Designing a nanobody against a Mycobacteriales single-stranded DNA-binding protein

The most distinctive residue at this site is a helical glutamine, whose side chain and backbone both offer hydrogen bonds. It belongs to the target, a single-stranded DNA-binding protein from Mycobacteriales. All structures and binding effects here are computed, so treat them as plausible guesses rather than measurements.

Target sequence: MYETHGTVVGTIITAPVTRSNSDGEEFLSFRMASTVRRRDFSTGDWRDGSTLYLTVTCRRRLMAGVAQSLAKGDPVMVTGEMQTSEYTSRDGTARSDLQLRATAIGPDLSRCTVTVERERRAAPDAVGDATAVPDADSLVA

Starting nanobody: DVQLVESGGGLVQPGGSLRLSCAASESISSFLTMAWYRQGPGEQRELVAVILDSGFEIYADSVKGRFTISRDNAKNMVYLLMSNLRPEDTAVYYCNRGRRGPWGQGTQVTVSS

Computed backbone of the complex, before any changes:
């Protein structure tokens, strides 16, 4: 098992769209950009450095959340499995694209505020609350 | 702006069925997503079902197996077929294209004996 996992913080730069792979599996896809700020030691000023561009893909429940919640321009943090995708463009040029198969996506709260629509949980009784101890031992890192 | 008009709500007994309709003022074929939401008395609005432009359907756990979302692009309609209704399904139901659209008046569904 040699999967590379990473987290990228940046901005959605294309509207999410539905796509299918060769097996007919559906997913949601969007591009994002992450720009490093660098200090110019000759001037002491801060300026933009290199930009990381990647394609983010989403499946299952994440598709619903992204389709309903996020749009081009939104500041996000994405985490998941990363790989390079190679392809030939229409003009015959060989191209390489960084892809991230997302397991989680969230807003970057250093750049926005959000209202969260939580999934409904069973309401505790008005008199006796259910003191549920979280099953942290079932979470394997 | 697209205008979405919900209809088909009403009073139904537990175990019953109801079909909600959402009529759009313009073509929905280009919309990435359409969804149904509901808001019960004193509750936060919650997502019920999502359908993508490909026809892929995603459901909240509370309605999975009982509700079916569908879209008819030719008629600019989105539907929610609700079956085996429970009192907990009592809510105002809204259709929406996600964060891009305003909320309409919704349609009331009341499940009561």

Numbering runs sequentially along each chain, without an antibody scheme. The glutamine is target Gln68, initially hydrogen bonded by binder Thr33, Tyr37 and the Arg99 backbone. The binder's CDR2 lies over target Thr18, Glu26, Met63 and Ala64, while framework carboxylates pair with target Arg61 and Arg120. Each candidate is built on and compared with the reference, meaning the best design so far.

1. Ile58Met, Gly98Leu and Arg99Gly change CDR2 and CDR3. Ile58 rests on target Met63 and Ala64, Gly98 grazes Gln68, and Arg99 bonds to the Gln68 backbone and pairs with Asp74. Swap these in and the nanobody ends up a much weaker predicted binder. No reliable pose emerges; losing the salt bridge or crowding target Gln68 could be responsible.

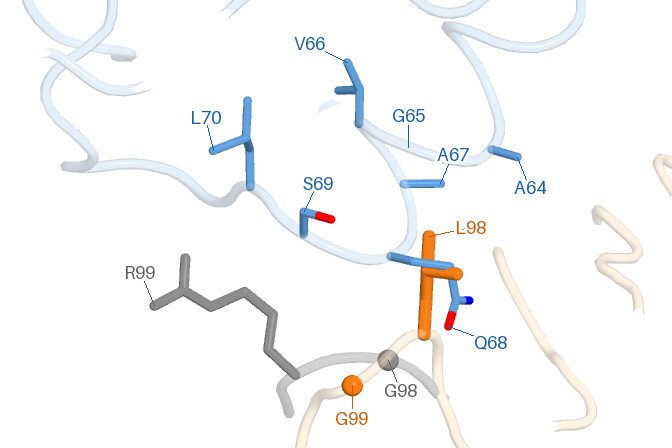
Arg99Gly and Gly98Leu overlaid on the earlier pose near target Gln68 and Ser69, with old side chains gray, new ones orange and target residues blue. The close-ups each come from a single predicted structure, whose polar contacts are dashed; only those that persist from model to model count as bonds in the text.

2. Leu32Tyr and Thr33Asn in CDR1 come with Ser54Gly in CDR2. Leu32 sits against target Pro16, Leu28 and Ala67, Thr33 hydrogen bonds to Gln68, and Ser54 to Glu26. Following these mutations, predicted binding is sharply reduced. The binder cannot be placed with confidence, so it is only a guess that tyrosine is too large for the leucine's nonpolar patch.

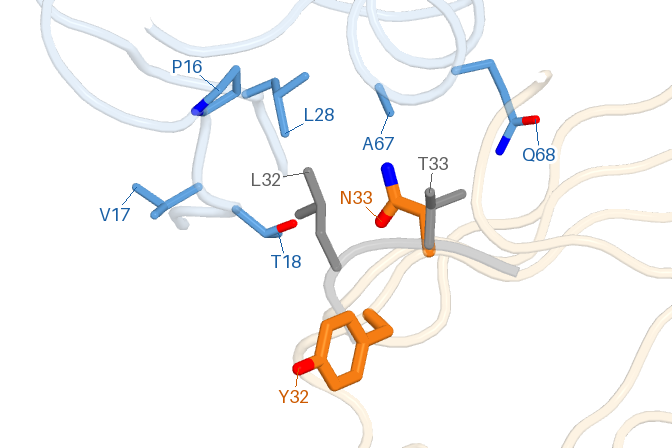
Thr33Asn and Leu32Tyr overlaid on the earlier pose, with target Pro16, Leu28, Ala67 and Gln68.

3. Leu52Phe replaces a CDR2 leucine that only skims target Thr18, Met63 and Ala67. Predicted affinity for the target: greatly improved. Phenylalanine settles against those same residues, probably because its broad ring fills space that leucine leaves open. Elsewhere, binder Thr33 loses touch with target Ala67, and the binder's Glu88 backbone bonds to target Arg120. This becomes the reference.

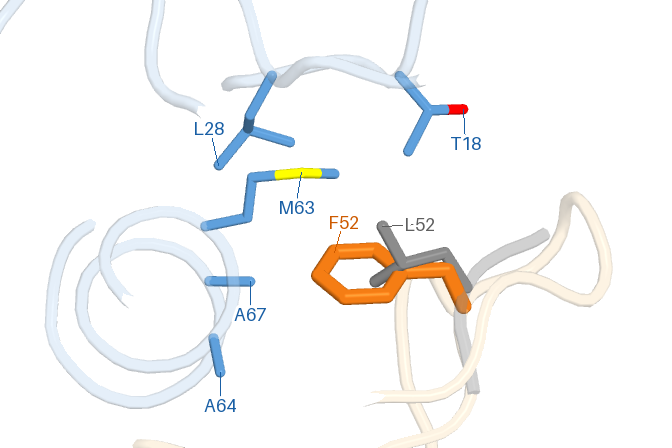
Leu52Phe beside target Thr18, Met63 and Ala67.

4. Val50Asn and Ile58Val in CDR2 accompany Arg97Lys in CDR3. Val50 contacts target Ala64 and Gln68, Ile58 meets Ala64, and Arg97 brushes Gln68. The computed result is weaker binding, so the reference stays. Asn50 keeps the valine's partners and Val58 adds target Arg61, but Lys97 has no lasting contact and binder Thr33 loses its Gln68 bond. Burying a polar amide against alanine may be part of the cost.

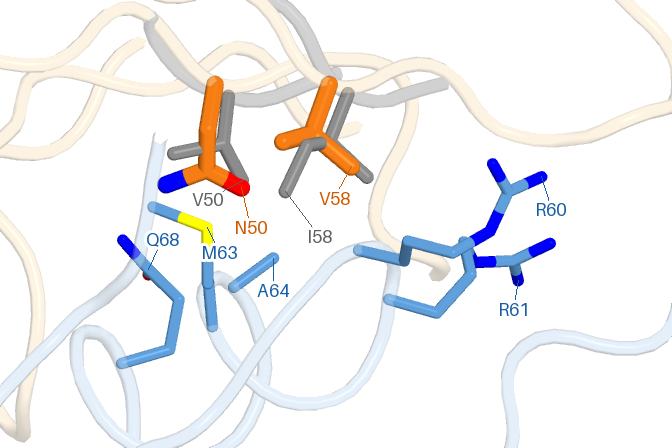
Ile58Val and Val50Asn with target Arg61, Ala64 and Gln68.

5. Ile58Phe, Tyr59His and Gly98Asp come together. Ile58 leans on target Ala64, while Tyr59 and Gly98 hardly reach Arg61 and Gln68, respectively. According to the prediction, this candidate binds better than the reference, and all its mutations carry forward. Phe58 spans target Arg61 and Ala64, Asp98 meets Gln68, and His59 makes no stable contact. Binder Gln44 also gains a bond to the target's Val116 backbone. Fuller coverage of the helix may explain the gain, though no mutation is isolated.

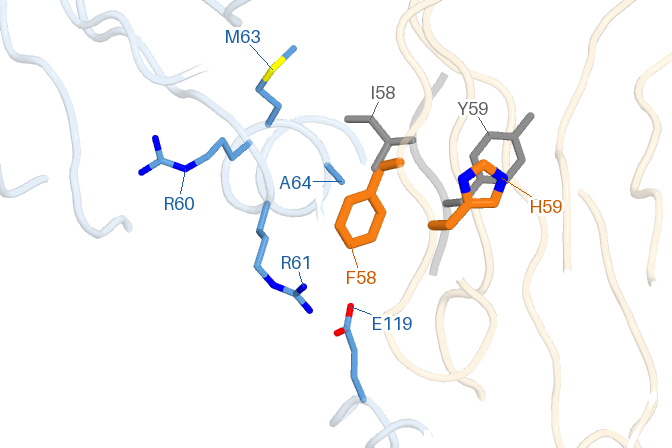
Ile58Phe and Tyr59His near target Arg61, Ala64 and Glu119.

6. Ser54Asp, Phe56Leu and Arg97Lys replace a serine bonded to target Glu26, a CDR2 ring lying on Met63, and an arginine whose backbone now bonds to Gln68. Under these mutations, modelled affinity holds roughly steady, and the reference is kept. Asp54 touches target Thr18 but brings negative charge near Glu26, Leu56 contacts Glu26 and Met63, and Lys97 preserves the backbone bond. A new bond from binder Arg100 to the target's Ser69 backbone may help offset the repulsion.

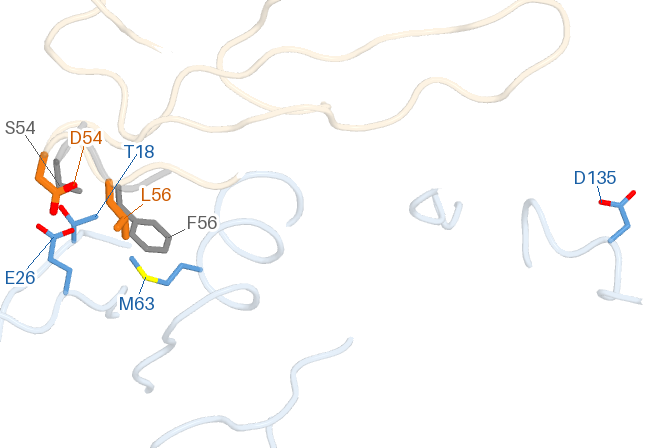
Phe56Leu and Ser54Asp beside target Thr18, Glu26 and Met63.

7. Phe52Leu and Phe58Ile restore starting residues, alongside Ser54Gly. Phe52 covers target Thr18, Met63, Ala64 and Ala67, Phe58 covers Arg61 and Ala64, and Ser54 bonds to Glu26. Make these swaps and the nanobody is expected to end up a far weaker binder. There is no trustworthy pose to inspect, but the loss fits the earlier benefit of phenylalanine at binder position 52.

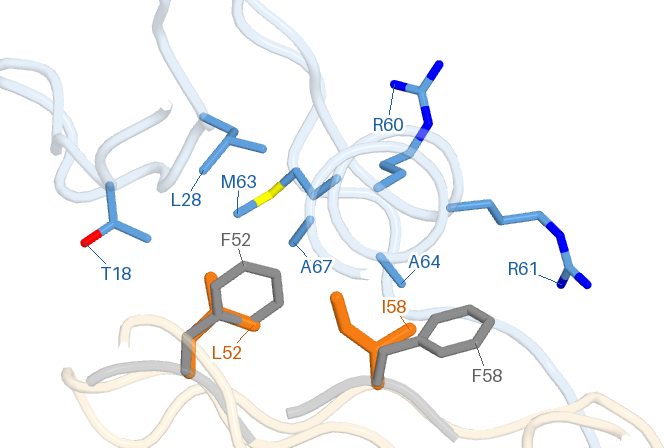
Phe52Leu and Phe58Ile overlaid on the earlier pose, with target Thr18, Arg61, Met63 and Ala64.

8. Ala35Ser adds a hydroxyl to a CDR1 residue in glancing contact with target Gln68. Following this mutation, computed binding is reduced. Ser35 does hydrogen bond to the glutamine, but binder Arg97 and Arg99 lose their backbone bonds to it, and Asp98 loses its packing. The new bond apparently disturbs an arrangement worth more than it adds.

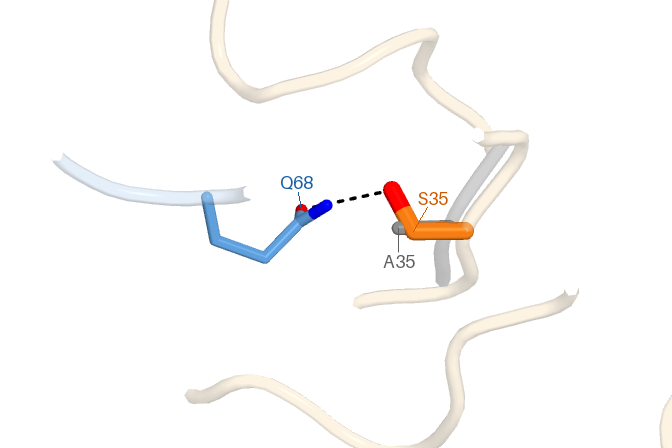
Ala35Ser next to target Gln68.

9. Ser54Trp puts a large aromatic group where serine hydrogen bonds to target Glu26. Predicted affinity: much worse. Tryptophan keeps that bond and lies against target Thr18, Glu26 and Met63. However, binder Phe52 comes away from target Thr18, Leu32 from Val17, and Gln44 from Val116. The rigid indole probably makes its own contacts by displacing the rest of the binder.

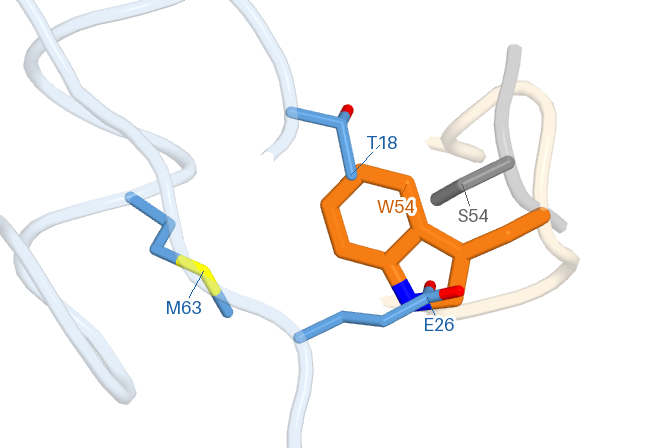
Ser54Trp among target Thr18, Glu26 and Met63.

10. Thr33Asn, Phe52Leu and Asp98Gly involve every CDR. Thr33 bonds to target Gln68, Asp98 rests against it, and Phe52 reaches from Thr18 to the helix. The calculation gives far weaker binding. Asn33 bonds to target Gln68 and the Ala67 backbone, but Leu52 retains only Met63 and Gly98 scarcely meets Gln68. Binder Leu47 and Arg97 also lose their Gln68 interactions. The missing ring is a likely contributor, given candidate 3.

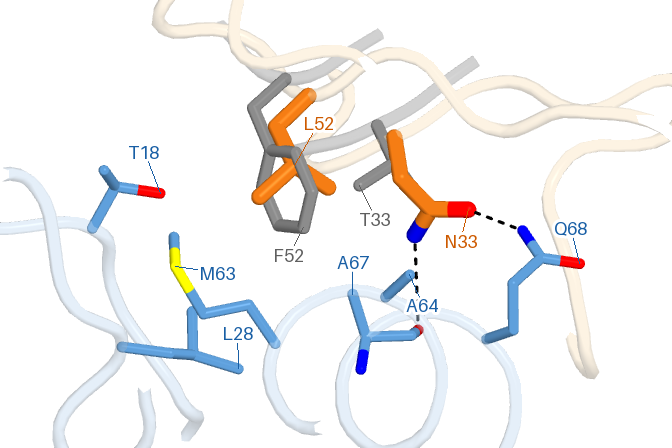
Phe52Leu and Thr33Asn with target Thr18, Met63, Ala67 and Gln68.

11. Thr33Ala, Ser54Arg and Phe56Lys replace residues that respectively bond to target Gln68, bond to Glu26 and contact Met63. The prediction has this candidate binding better than the reference, which it replaces. Ala33 only grazes target Gln68, Arg54 hydrogen bonds to Thr18 and lies along Glu26, and Lys56 contacts Glu26 and Met63. Binder Phe58 also gains target Arg60 and Met63. Flexible, positive side chains plausibly suit this acidic edge, although no salt bridge to Glu26 appears and the mutations cannot be credited separately.

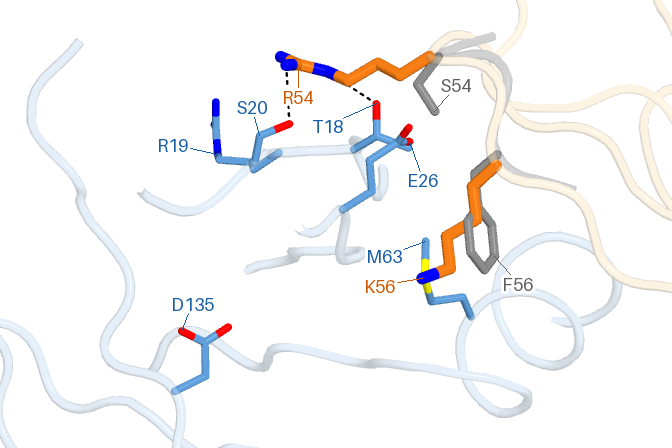
Ser54Arg and Phe56Lys near target Thr18, Glu26 and Met63.

12. Asp53Asn and Phe58Gln in CDR2 join Arg99Val. Asp53 bonds to target Thr18, and Phe58 covers Arg60, Arg61, Met63 and Ala64. Arg99 holds the target's Gln68 backbone and now pairs with Glu117. Under these mutations, predicted affinity drops steeply. No dependable pose remains to explain why, though losing both the ring and the salt bridge is a reasonable suspicion.

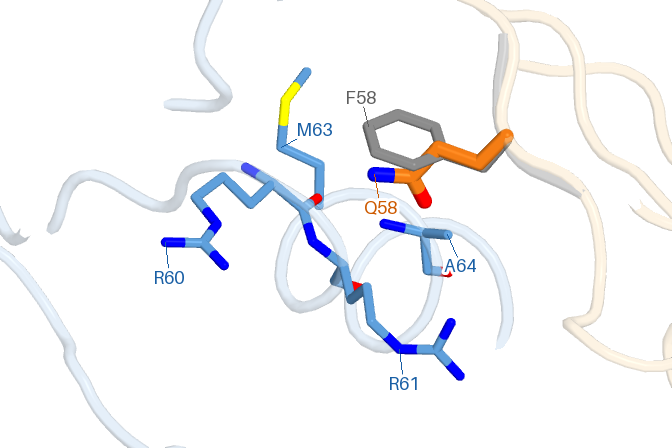
Phe58Gln overlaid on the earlier pose, with target Arg60, Arg61, Met63 and Ala64.

13. Val50Leu, Arg54Ser and Arg99Thr alter residues that contact target Ala64 and Gln68, Thr18 and Glu26, and Gln68 and Glu117, respectively. Swap them in and the modelled binder ends up much weaker. Leu50 keeps the same partners, Ser54 bonds to target Glu26, and Thr99 holds the Gln68 backbone but touches Glu117 without a salt bridge. Binder Phe52 loses target Ala64. The lost charge pair and crowding by leucine are both possible causes.

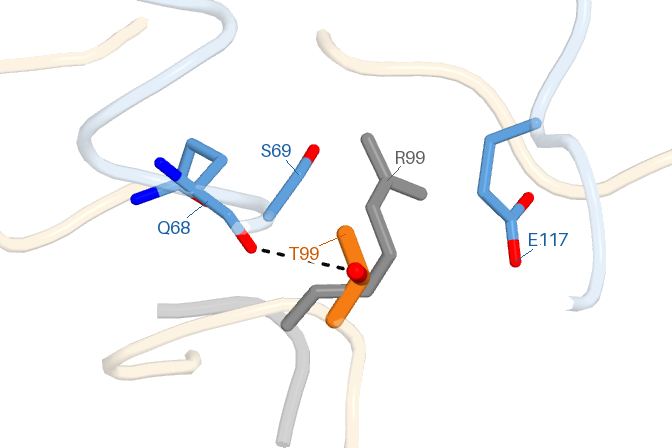
Arg99Thr beside target Gln68, Ser69 and Glu117.

14. Phe31Ile changes a CDR1 residue with no persistent target contact. Following the mutation, predicted binding is essentially unaltered. Isoleucine makes no lasting contact either, which suggests the position lies outside the working interface. The reference keeps Phe31.

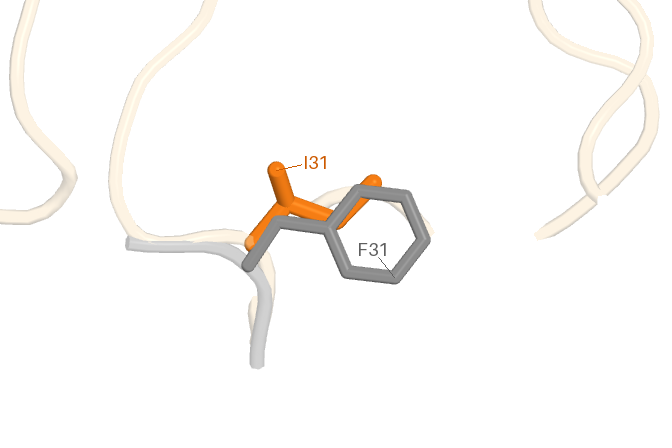
Phe31Ile, with no target residue close enough to draw.

15. Leu32Ile, Val50Pro and Arg100Ser are combined. Leu32 nestles against target Pro16, Val17, Leu28 and Ala67, and Val50 against Ala64 and Gln68. Arg100, in CDR3, skims target Ser69 to Ala71 and Asp74. Expected affinity: greatly worsened. No convincing pose is found. Proline removes a backbone hydrogen bond donor and might distort the start of CDR2, but the other mutations could matter too.

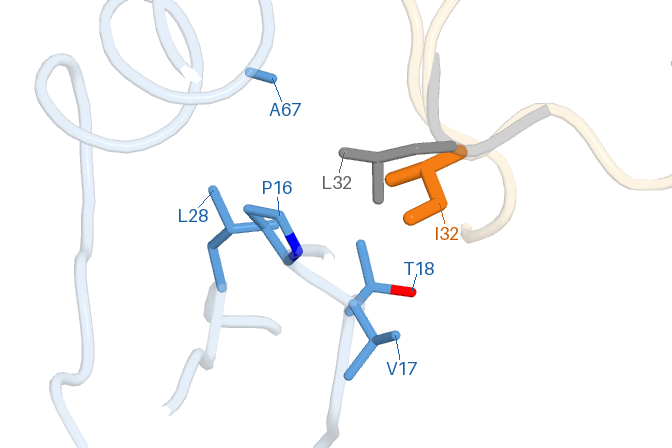
Leu32Ile overlaid on the earlier pose, with target Pro16, Val17, Leu28 and Ala67.

16. Leu32Met, Arg54Ile and Phe58Val replace the leucine on the target's Pro16 patch, the arginine bonded to Thr18, and the ring over Arg60, Arg61, Met63 and Ala64. Computed for this set: far weaker binding. Met32 trades target Pro16 for Thr18, Ile54 touches Thr18 and Glu26 without a hydrogen bond, and Val58 keeps only Arg61 and Ala64. Binder Phe52 also loses target Ala64. Thinner coverage of the helix probably contributes.

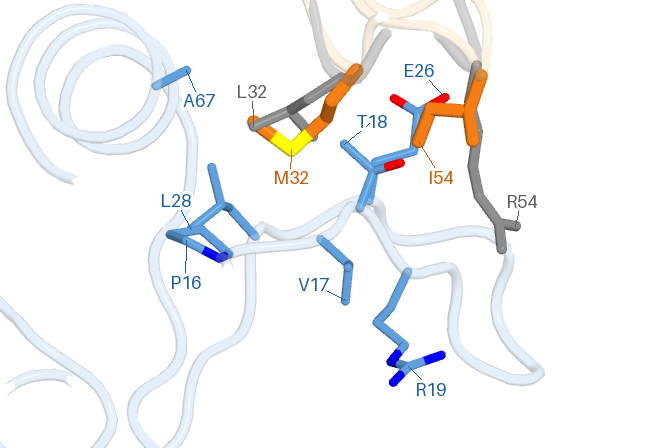
Leu32Met and Arg54Ile with target Pro16, Thr18, Glu26 and Leu28.

The best design overall is candidate 11, predicted to bind far better than the start, with a confidently modelled interface. It carries Thr33Ala, Leu52Phe, Ser54Arg, Phe56Lys, Ile58Phe, Tyr59His and Gly98Asp.

Final nanobody: DVQLVESGGGLVQPGGSLRLSCAASESISSFLAMAWYRQGPGEQRELVAVIFDRGKEFHADSVKGRFTISRDNAKNMVYLLMSNLRPEDTAVYYCNRDRRGPWGQGTQVTVSS

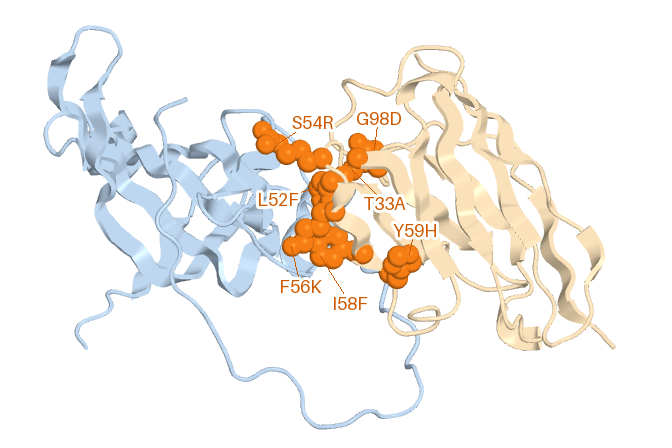
The final complex, with the target pale blue, the binder pale orange and side chains that differ from the start as orange spheres.

The predictions favor a binder that covers the target's helix and neighboring strands with well-fitted nonpolar side chains. The clearest case is Phe52 against target Thr18, Met63, Ala64 and Ala67. Binder Phe58, Leu32 and a compact Val50 also look worth keeping, though that evidence comes from combined mutations. Near target Glu26, flexible Arg54 and Lys56 are favored as part of a set, but positive charge does not seem essential, since a candidate with Asp54 holds level.

Around target Gln68, the favored design keeps hydrogen bonds from binder Tyr37 and the Arg97 and Arg99 backbones, while doing without the Thr33 hydroxyl. It also retains the Arg99 side chain for target Glu117 and acidic framework residues for target Arg61 and Arg120. The predictions argue against shrinking the rings at binder positions 52 and 58, and against tryptophan at 54 or serine at 35, each of which gains a local contact while its neighbors lose theirs.